The starting design was an antibody Fv modelled against a ParB-like nuclease family protein from Actinomycetes. All structures and binding effects described here were computed, and none should be taken as an experimental result.

Target sequence: MPVELPVALVARYRAVDREKVGSALVDTPRHLDALAEDIARHGIRTPLRLGFCEDFGTLDGNHRIAVALRLGLRSVPVDVVWEPRSPRPGHAQPMRAADFAVHAAVAGK

Starting design: VH: QVELVQSGAEVKKPGESLKISCKGSGYDFEFYQTGWVRQAPGKGLEWMGIIMPYDSWIRYSPSFQGQVTISADKSISTAYLQWSSLKASDTAMYYCATFVILKPEKEYWGQGTLVTVSS VL: DIALTQPASVSGSPGQSITISCTGTSSNIGNYRFISWYQQHPGKAPKLMIYDVSKRPSGVSNRFSGSKSGNTASLTISGLQAEDEADYYCSSVNVSKLAVVFGGGTKLTVL

Computed backbone of the complex, before any changes:
């Protein structure tokens, strides 16, 4: 079951290089505006996904979190999944200890 | 503790420039919008605009587009509101606020900066 | 441009319930849930009382409730108390502009 998480607990794990360089067709201003309109009308219907372990987090939903931040949403729905990987994914972000405690509690760890 | 501390009151003359500040502490400034709200004496609240420090995205109210500049320096957790040439009609109280809540869910407002523009 | 319309004033007696209206359009209130209510006492910054139409931040009394119907949002204060005397503002988002709009404000007097 997805949980509503404060945007800061999610946004830190966004792939930064994807935000700046992203795919040209998907990350265009027009695409993000269309997503913002949809989210403003219907909310986020497909939960984001955060795979995490002690060392890093990997977010699926980079556009949804960017739009959530721009709309000023307080929280977003997230599927939080215990997902250690070896090797570490190239787009993973370092896990903050305070964030880990929250995600571990949500995931039942 | 989450806190927004604004720069002090200003007394200016028409035509002068001004930059006022809003420093956030106790939260991750980068991931929350900072908004600016004007309240002229005896009048209601007017939303001026917001900045998202994470990606430097700025949105202005149509009434204030081109009239002010909103900016932020996330390295010092500070948002700014700036005029290049003040008018007497800019006399007002200016509030900053973060409209996205940390835990517990609350919205935090600065104490206000009174700007007085008179000849 | 598109303003949120509030009555200039409302009044009630201690213990009564009162409702403050906020009327907009489909482009801000009718189709969306980004609707907030603020309380402001003289000389103080506004305080968020209701967000997302009907949600209360922690620390806000359950005497405050919010709702919407069509293009009108409503703030209801039950069990009116003297400290409720203040100015009240609604706000919403103009989604096409991604801009916040405040209503003109309502002065609540407790008689």

Residues are numbered sequentially along each chain, without an antibody numbering scheme, and binder residues are marked heavy or light.

The Fv covered a patch of helices and loops. Heavy F31 lay against target A8, A11 and R12, while heavy M52, Y54, D55 and W57 gathered around target L69 and R70. The third heavy loop reached target G72 and R74, and the light chain met the helix bearing target E37 and A40. Each mutant was made from the best design so far, the incumbent, and compared with it.

## Mutant 1: heavy K103H and light Y32R

Heavy K103H replaced a lysine with no stable partner, and light Y32R replaced a tyrosine that hydrogen-bonded to target E37 and rested on A40 and R41. The modelled interface improved, and this mutant became the incumbent. Heavy H103 only grazed target L73 and R74, light R32 sat near the similarly charged target R41, and some light-chain packing disappeared. These contacts did not explain the gain, and neither mutation could be credited alone.

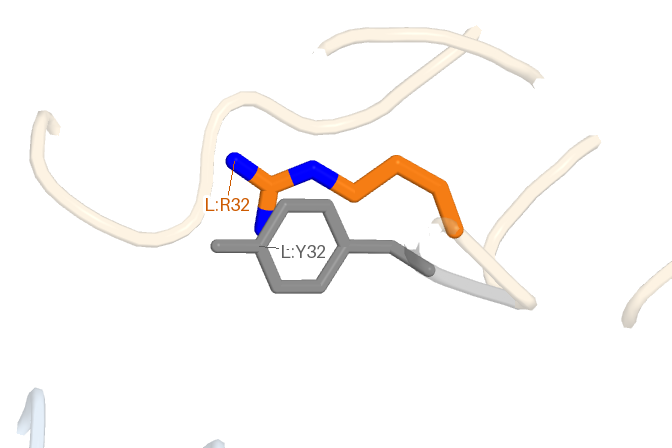
Light Y32R is shown with no target residue near enough to draw; close-ups show old side chains in gray, new ones in orange and target residues in blue. Here and below, any dashes link polar atoms that lie close in one sampled model; the text counts only contacts that most of the models share.

## Mutant 2: heavy Y32D and D55T

Heavy Y32D changed a tyrosine that brushed target R74, while heavy D55T changed an aspartate salt-bridged to target R70. The pair was predicted to diminish binding greatly. No reliable pose emerged, so new contacts could not be assigned. Losing the acid beside target R70 was a plausible cause, although either mutation could have contributed.

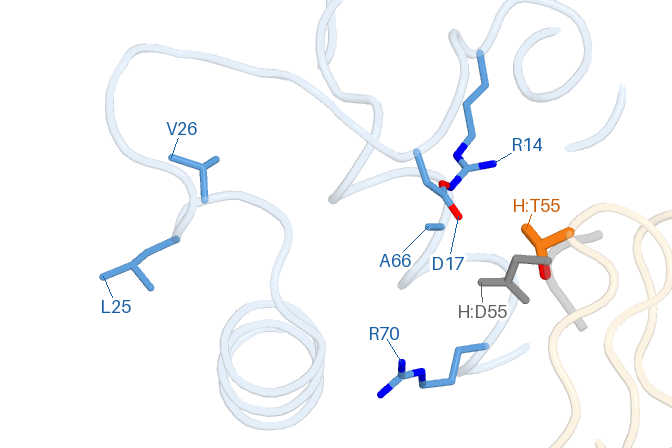
Heavy D55T is shown with target R14, D17, L25, V26, A66 and R70.

## Mutant 3: heavy R59K

Heavy R59K substituted lysine for an arginine that formed a salt bridge with target D33. The exchange was predicted to be harmless, and the incumbent stayed. The lysine found no lasting partner, and light R32 no longer approached target R41. Either the bridge contributed little, or reduced repulsion offset its loss.

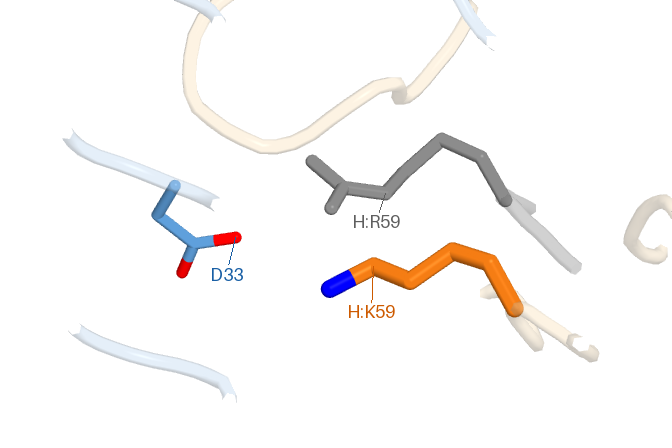
Heavy R59K is shown beside target D33.

## Mutant 4: heavy R59G

Heavy R59G removed the side chain that paired with target D33 altogether. This mutant was predicted to bind more weakly. Its contact changes matched those of the lysine mutant, so the missing bridge alone could not explain the difference. Glycine may have loosened the local backbone or removed support that either long side chain supplied.

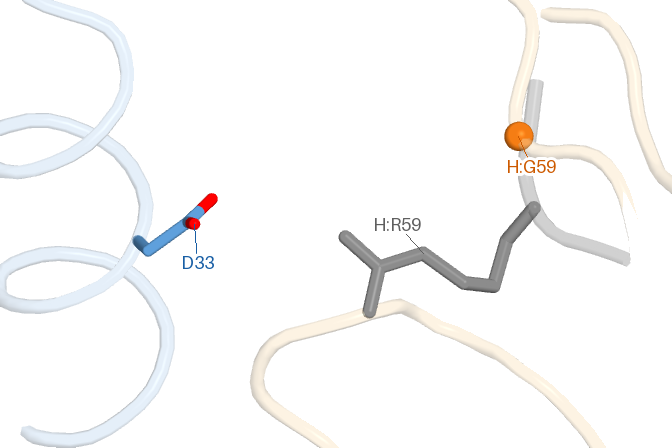
Heavy R59G is shown beside target D33.

## Mutant 5: heavy L102H

Heavy L102H altered a leucine that touched target A40, L71 and L73 and shared a backbone hydrogen bond with L71. Predicted binding was essentially unchanged, and leucine was retained. The histidine hydrogen-bonded to the target L71 backbone and lay against G72 and L73, while its own backbone bonded to target R74. Heavy H103 also engaged that arginine. New polar contacts apparently balanced the lost nonpolar packing.

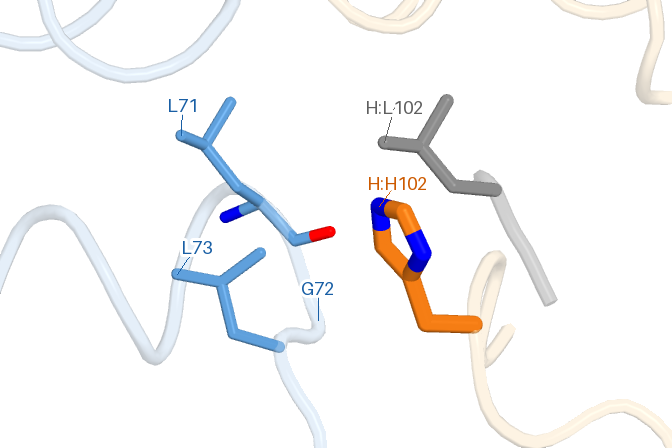
Heavy L102H is shown with target L71, G72 and L73.

## Mutant 6: heavy F31Q

Heavy F31Q put a polar amide in place of a ring nestled among target A8, A11, R12 and L69. The calculation strongly disfavored it, and the Fv could not be placed with confidence. Glutamine was probably a poor match for a surface built from methyl groups, a leucine and the hydrocarbon stem of an arginine.

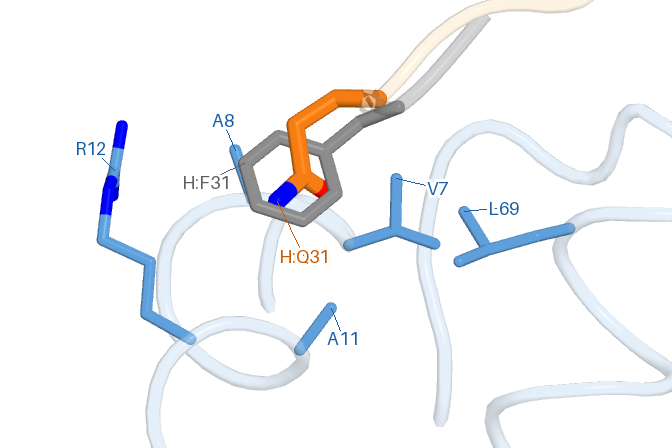
Heavy F31Q is overlaid on the incumbent's pose with target V7, A8, A11, R12 and L69.

## Mutant 7: heavy F31G and Y54F

Heavy F31G deleted the same ring. Heavy Y54F removed the hydroxyl from a tyrosine that hydrogen-bonded to the target A11 backbone and contacted A11, R14 and L69. The modelled interface deteriorated sharply.

The glycine made no persistent contact, and heavy F54 took over the patch vacated by heavy F31. Some packing appeared elsewhere, but the salt bridges from heavy D28 to target R12 and heavy D55 to target R70 were lost. One ring seemingly could not do the work of both, although the mutations' separate costs remained unknown.

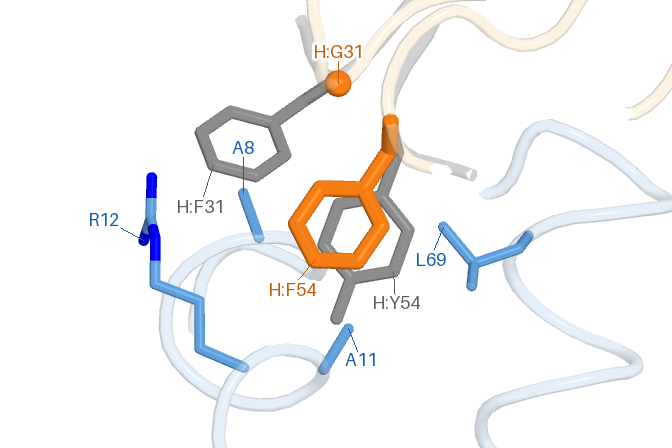
Heavy F31G and Y54F are shown with target A8, A11, R12 and L69.

## Mutant 8: heavy D55K

Heavy D55K reversed the charge of the aspartate paired with target R70. Much weaker binding was predicted, and the model offered no trustworthy arrangement of the complex. A lysine facing that arginine would probably have turned attraction into repulsion.

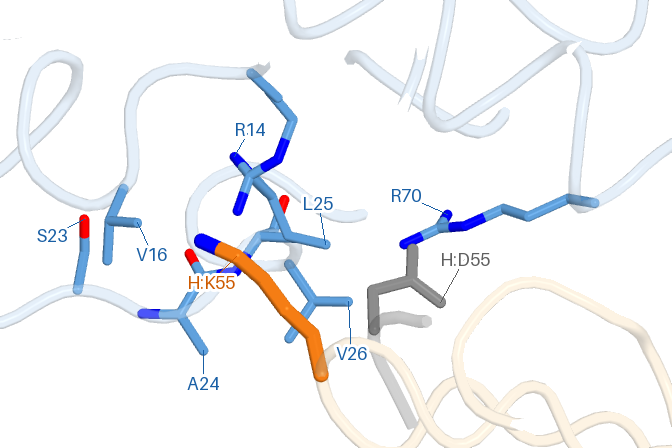
Heavy D55K is overlaid on the incumbent's pose with nearby target residues including R14 and R70.

## Mutant 9: heavy D55V

Heavy D55V exchanged the same partner of target R70 for a neutral, branched side chain. It was predicted to be very harmful, again leaving no dependable pose. Added positive charge therefore could not be the whole explanation at this position. Threonine, lysine and valine all lacked the carboxylate, suggesting that this incumbent relied on aspartate's charge or shape.

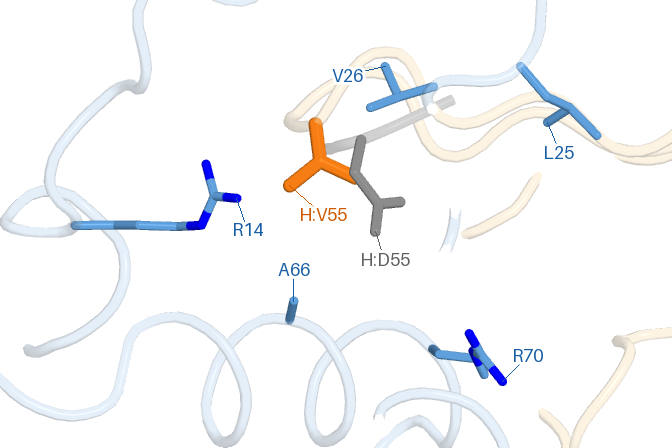
Heavy D55V is shown with target R14, L25, V26, A66 and R70.

## Mutant 10: heavy W57F

Heavy W57F reduced the size of the aromatic side chain lying against target R70. The mutant was predicted to bind more tightly and became the incumbent.

Phenylalanine kept that contact while the pose shifted, bringing heavy Y54 against target I65 and heavy I101 against target L71, and separating light R32 from target R41. There were apparent costs: heavy Q33 lost its hydrogen bond to the target L69 backbone, heavy D55 lost its salt bridge, and heavy R59 approached the positive target R70. The smaller ring may have allowed a fit that outweighed them. The heavy D55 bridge was evidently not essential in every pose.

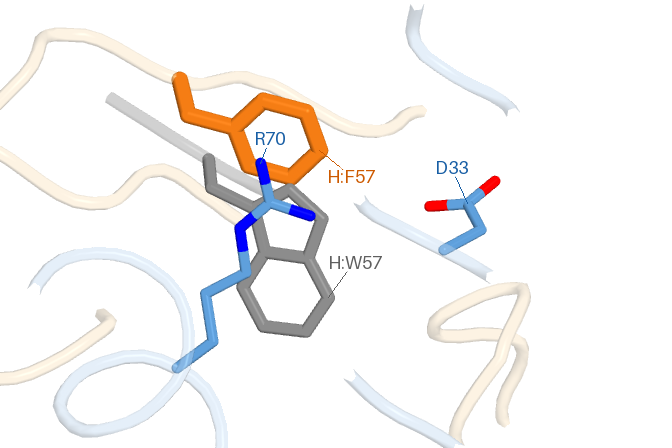
Heavy W57F is shown with target D33 and R70.

## Mutant 11: heavy M52R

Heavy M52R introduced a charge where methionine rested on target L69. Predicted binding fell steeply. The arginine still reached that leucine, but heavy Y54 parted from target I65, heavy F57 left target R70, and light R33 lost a hydrogen bond to the target A40 backbone. A bulky cation was probably hard to accommodate on a nonpolar spot beside target R70.

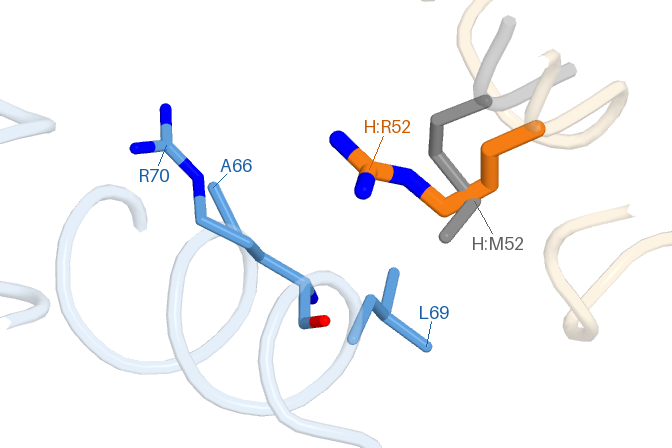
Heavy M52R is shown with target A66, L69 and R70.

## Mutant 12: heavy M52G

Heavy M52G stripped away the side chain covering target L69. The modelled interface deteriorated, though less than with arginine. Glycine offered no replacement contact, and heavy Y54 lost touch with target I65, although heavy D55 regained its bridge to target R70. Both substitutions suggested a need for uncharged bulk here.

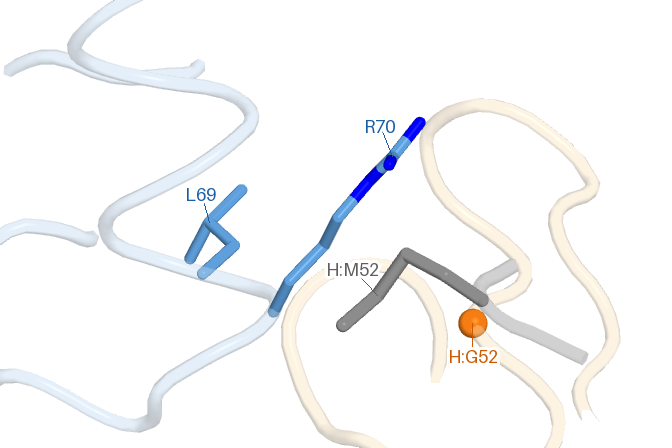
Heavy M52G is shown with target L69 and R70.

## Mutant 13: heavy V100N and E105Y

Heavy V100N replaced a valine touching target G72, and heavy E105Y replaced a glutamate salt-bridged to target R74. Together they were disfavored by the calculation. Each new side chain lay against its predecessor's partner, but the pose shifted. Heavy I101 and H103 lost their packing on target L71 and R74, respectively, even as the heavy D55 bridge returned. Removing an acid near target R74 may have mattered, but its effect could not be separated from that of the asparagine.

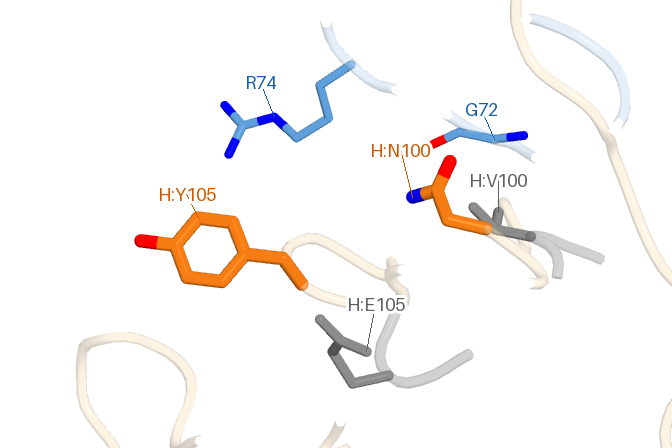
Heavy V100N and E105Y are shown with target G72 and R74.

## Mutant 14: heavy K106D

Heavy K106D reversed the charge of a lysine lying close to target R74. The mutation was predicted to boost binding and was carried forward. The aspartate formed a salt bridge with that arginine, with no other contact changes. Replacing repulsion with attraction was the likely reason.

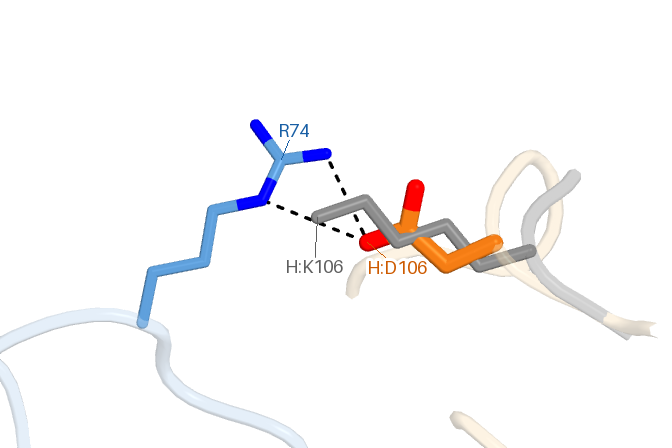
Heavy K106D is shown beside target R74.

## Mutant 15: heavy Q33T

Heavy Q33T shortened a residue that leaned on target R70 and hydrogen-bonded to its backbone. The calculation showed no clear preference, so the incumbent stood. Threonine only skimmed the arginine, heavy M52 gained contact with it, and light V95 lost contact with target A36. The methionine's added packing may have compensated for the missing hydrogen bond.

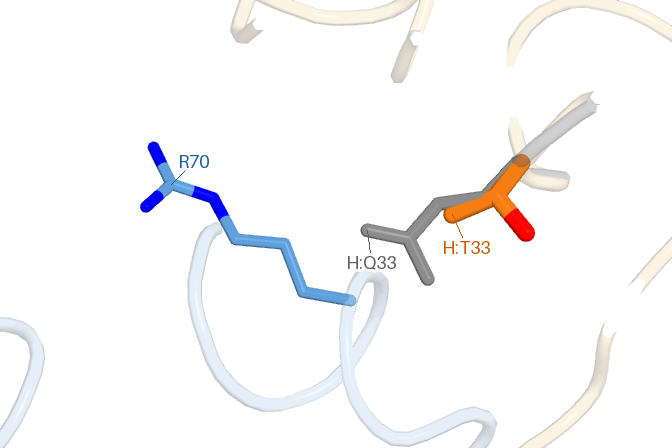
Heavy Q33T is shown beside target R70.

## The final design

The best design overall was mutant 14: VH: QVELVQSGAEVKKPGESLKISCKGSGYDFEFYQTGWVRQAPGKGLEWMGIIMPYDSFIRYSPSFQGQVTISADKSISTAYLQWSSLKASDTAMYYCATFVILHPEDEYWGQGTLVTVSS VL: DIALTQPASVSGSPGQSITISCTGTSSNIGNRRFISWYQQHPGKAPKLMIYDVSKRPSGVSNRFSGSKSGNTASLTISGLQAEDEADYYCSSVNVSKLAVVFGGGTKLTVL

It carried heavy W57F, K103H and K106D together with light Y32R, and was predicted to bind far more tightly than the start. In its confidently modelled interface, heavy D55 again paired with target R70, and light R32 formed a salt bridge with target E37.

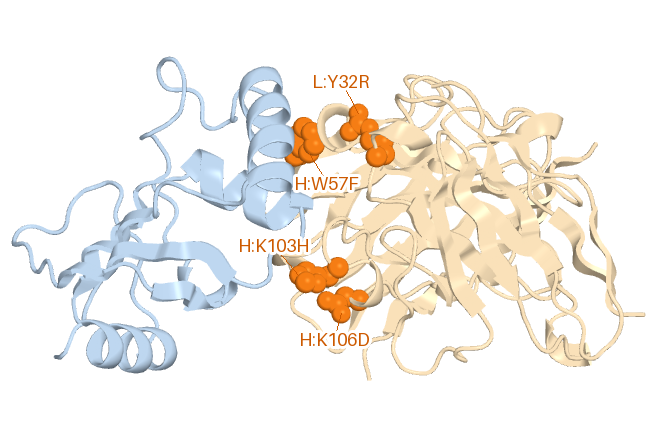
The final complex is shown with the target in pale blue, the binder in pale orange and side chains that differ from the start as orange spheres.

The predictions favored nonpolar cover for target A8, A11 and L69, supplied by an aromatic ring at heavy 31 and uncharged bulk at heavy 52, with heavy Y54 alongside. Around target R70, they favored aspartate at heavy 55 and phenylalanine over tryptophan at heavy 57. Near target R74 they favored acids, clearly at heavy 106 and more tentatively at heavy 105.

There was room for lysine at heavy 59, threonine at heavy 33 and histidine at heavy 102. The choices to avoid, by these calculations, were positive charge at heavy 52, 55 or 106, glycine at heavy 52 or 59, and loss of either the heavy 31 ring or the heavy 55 aspartate.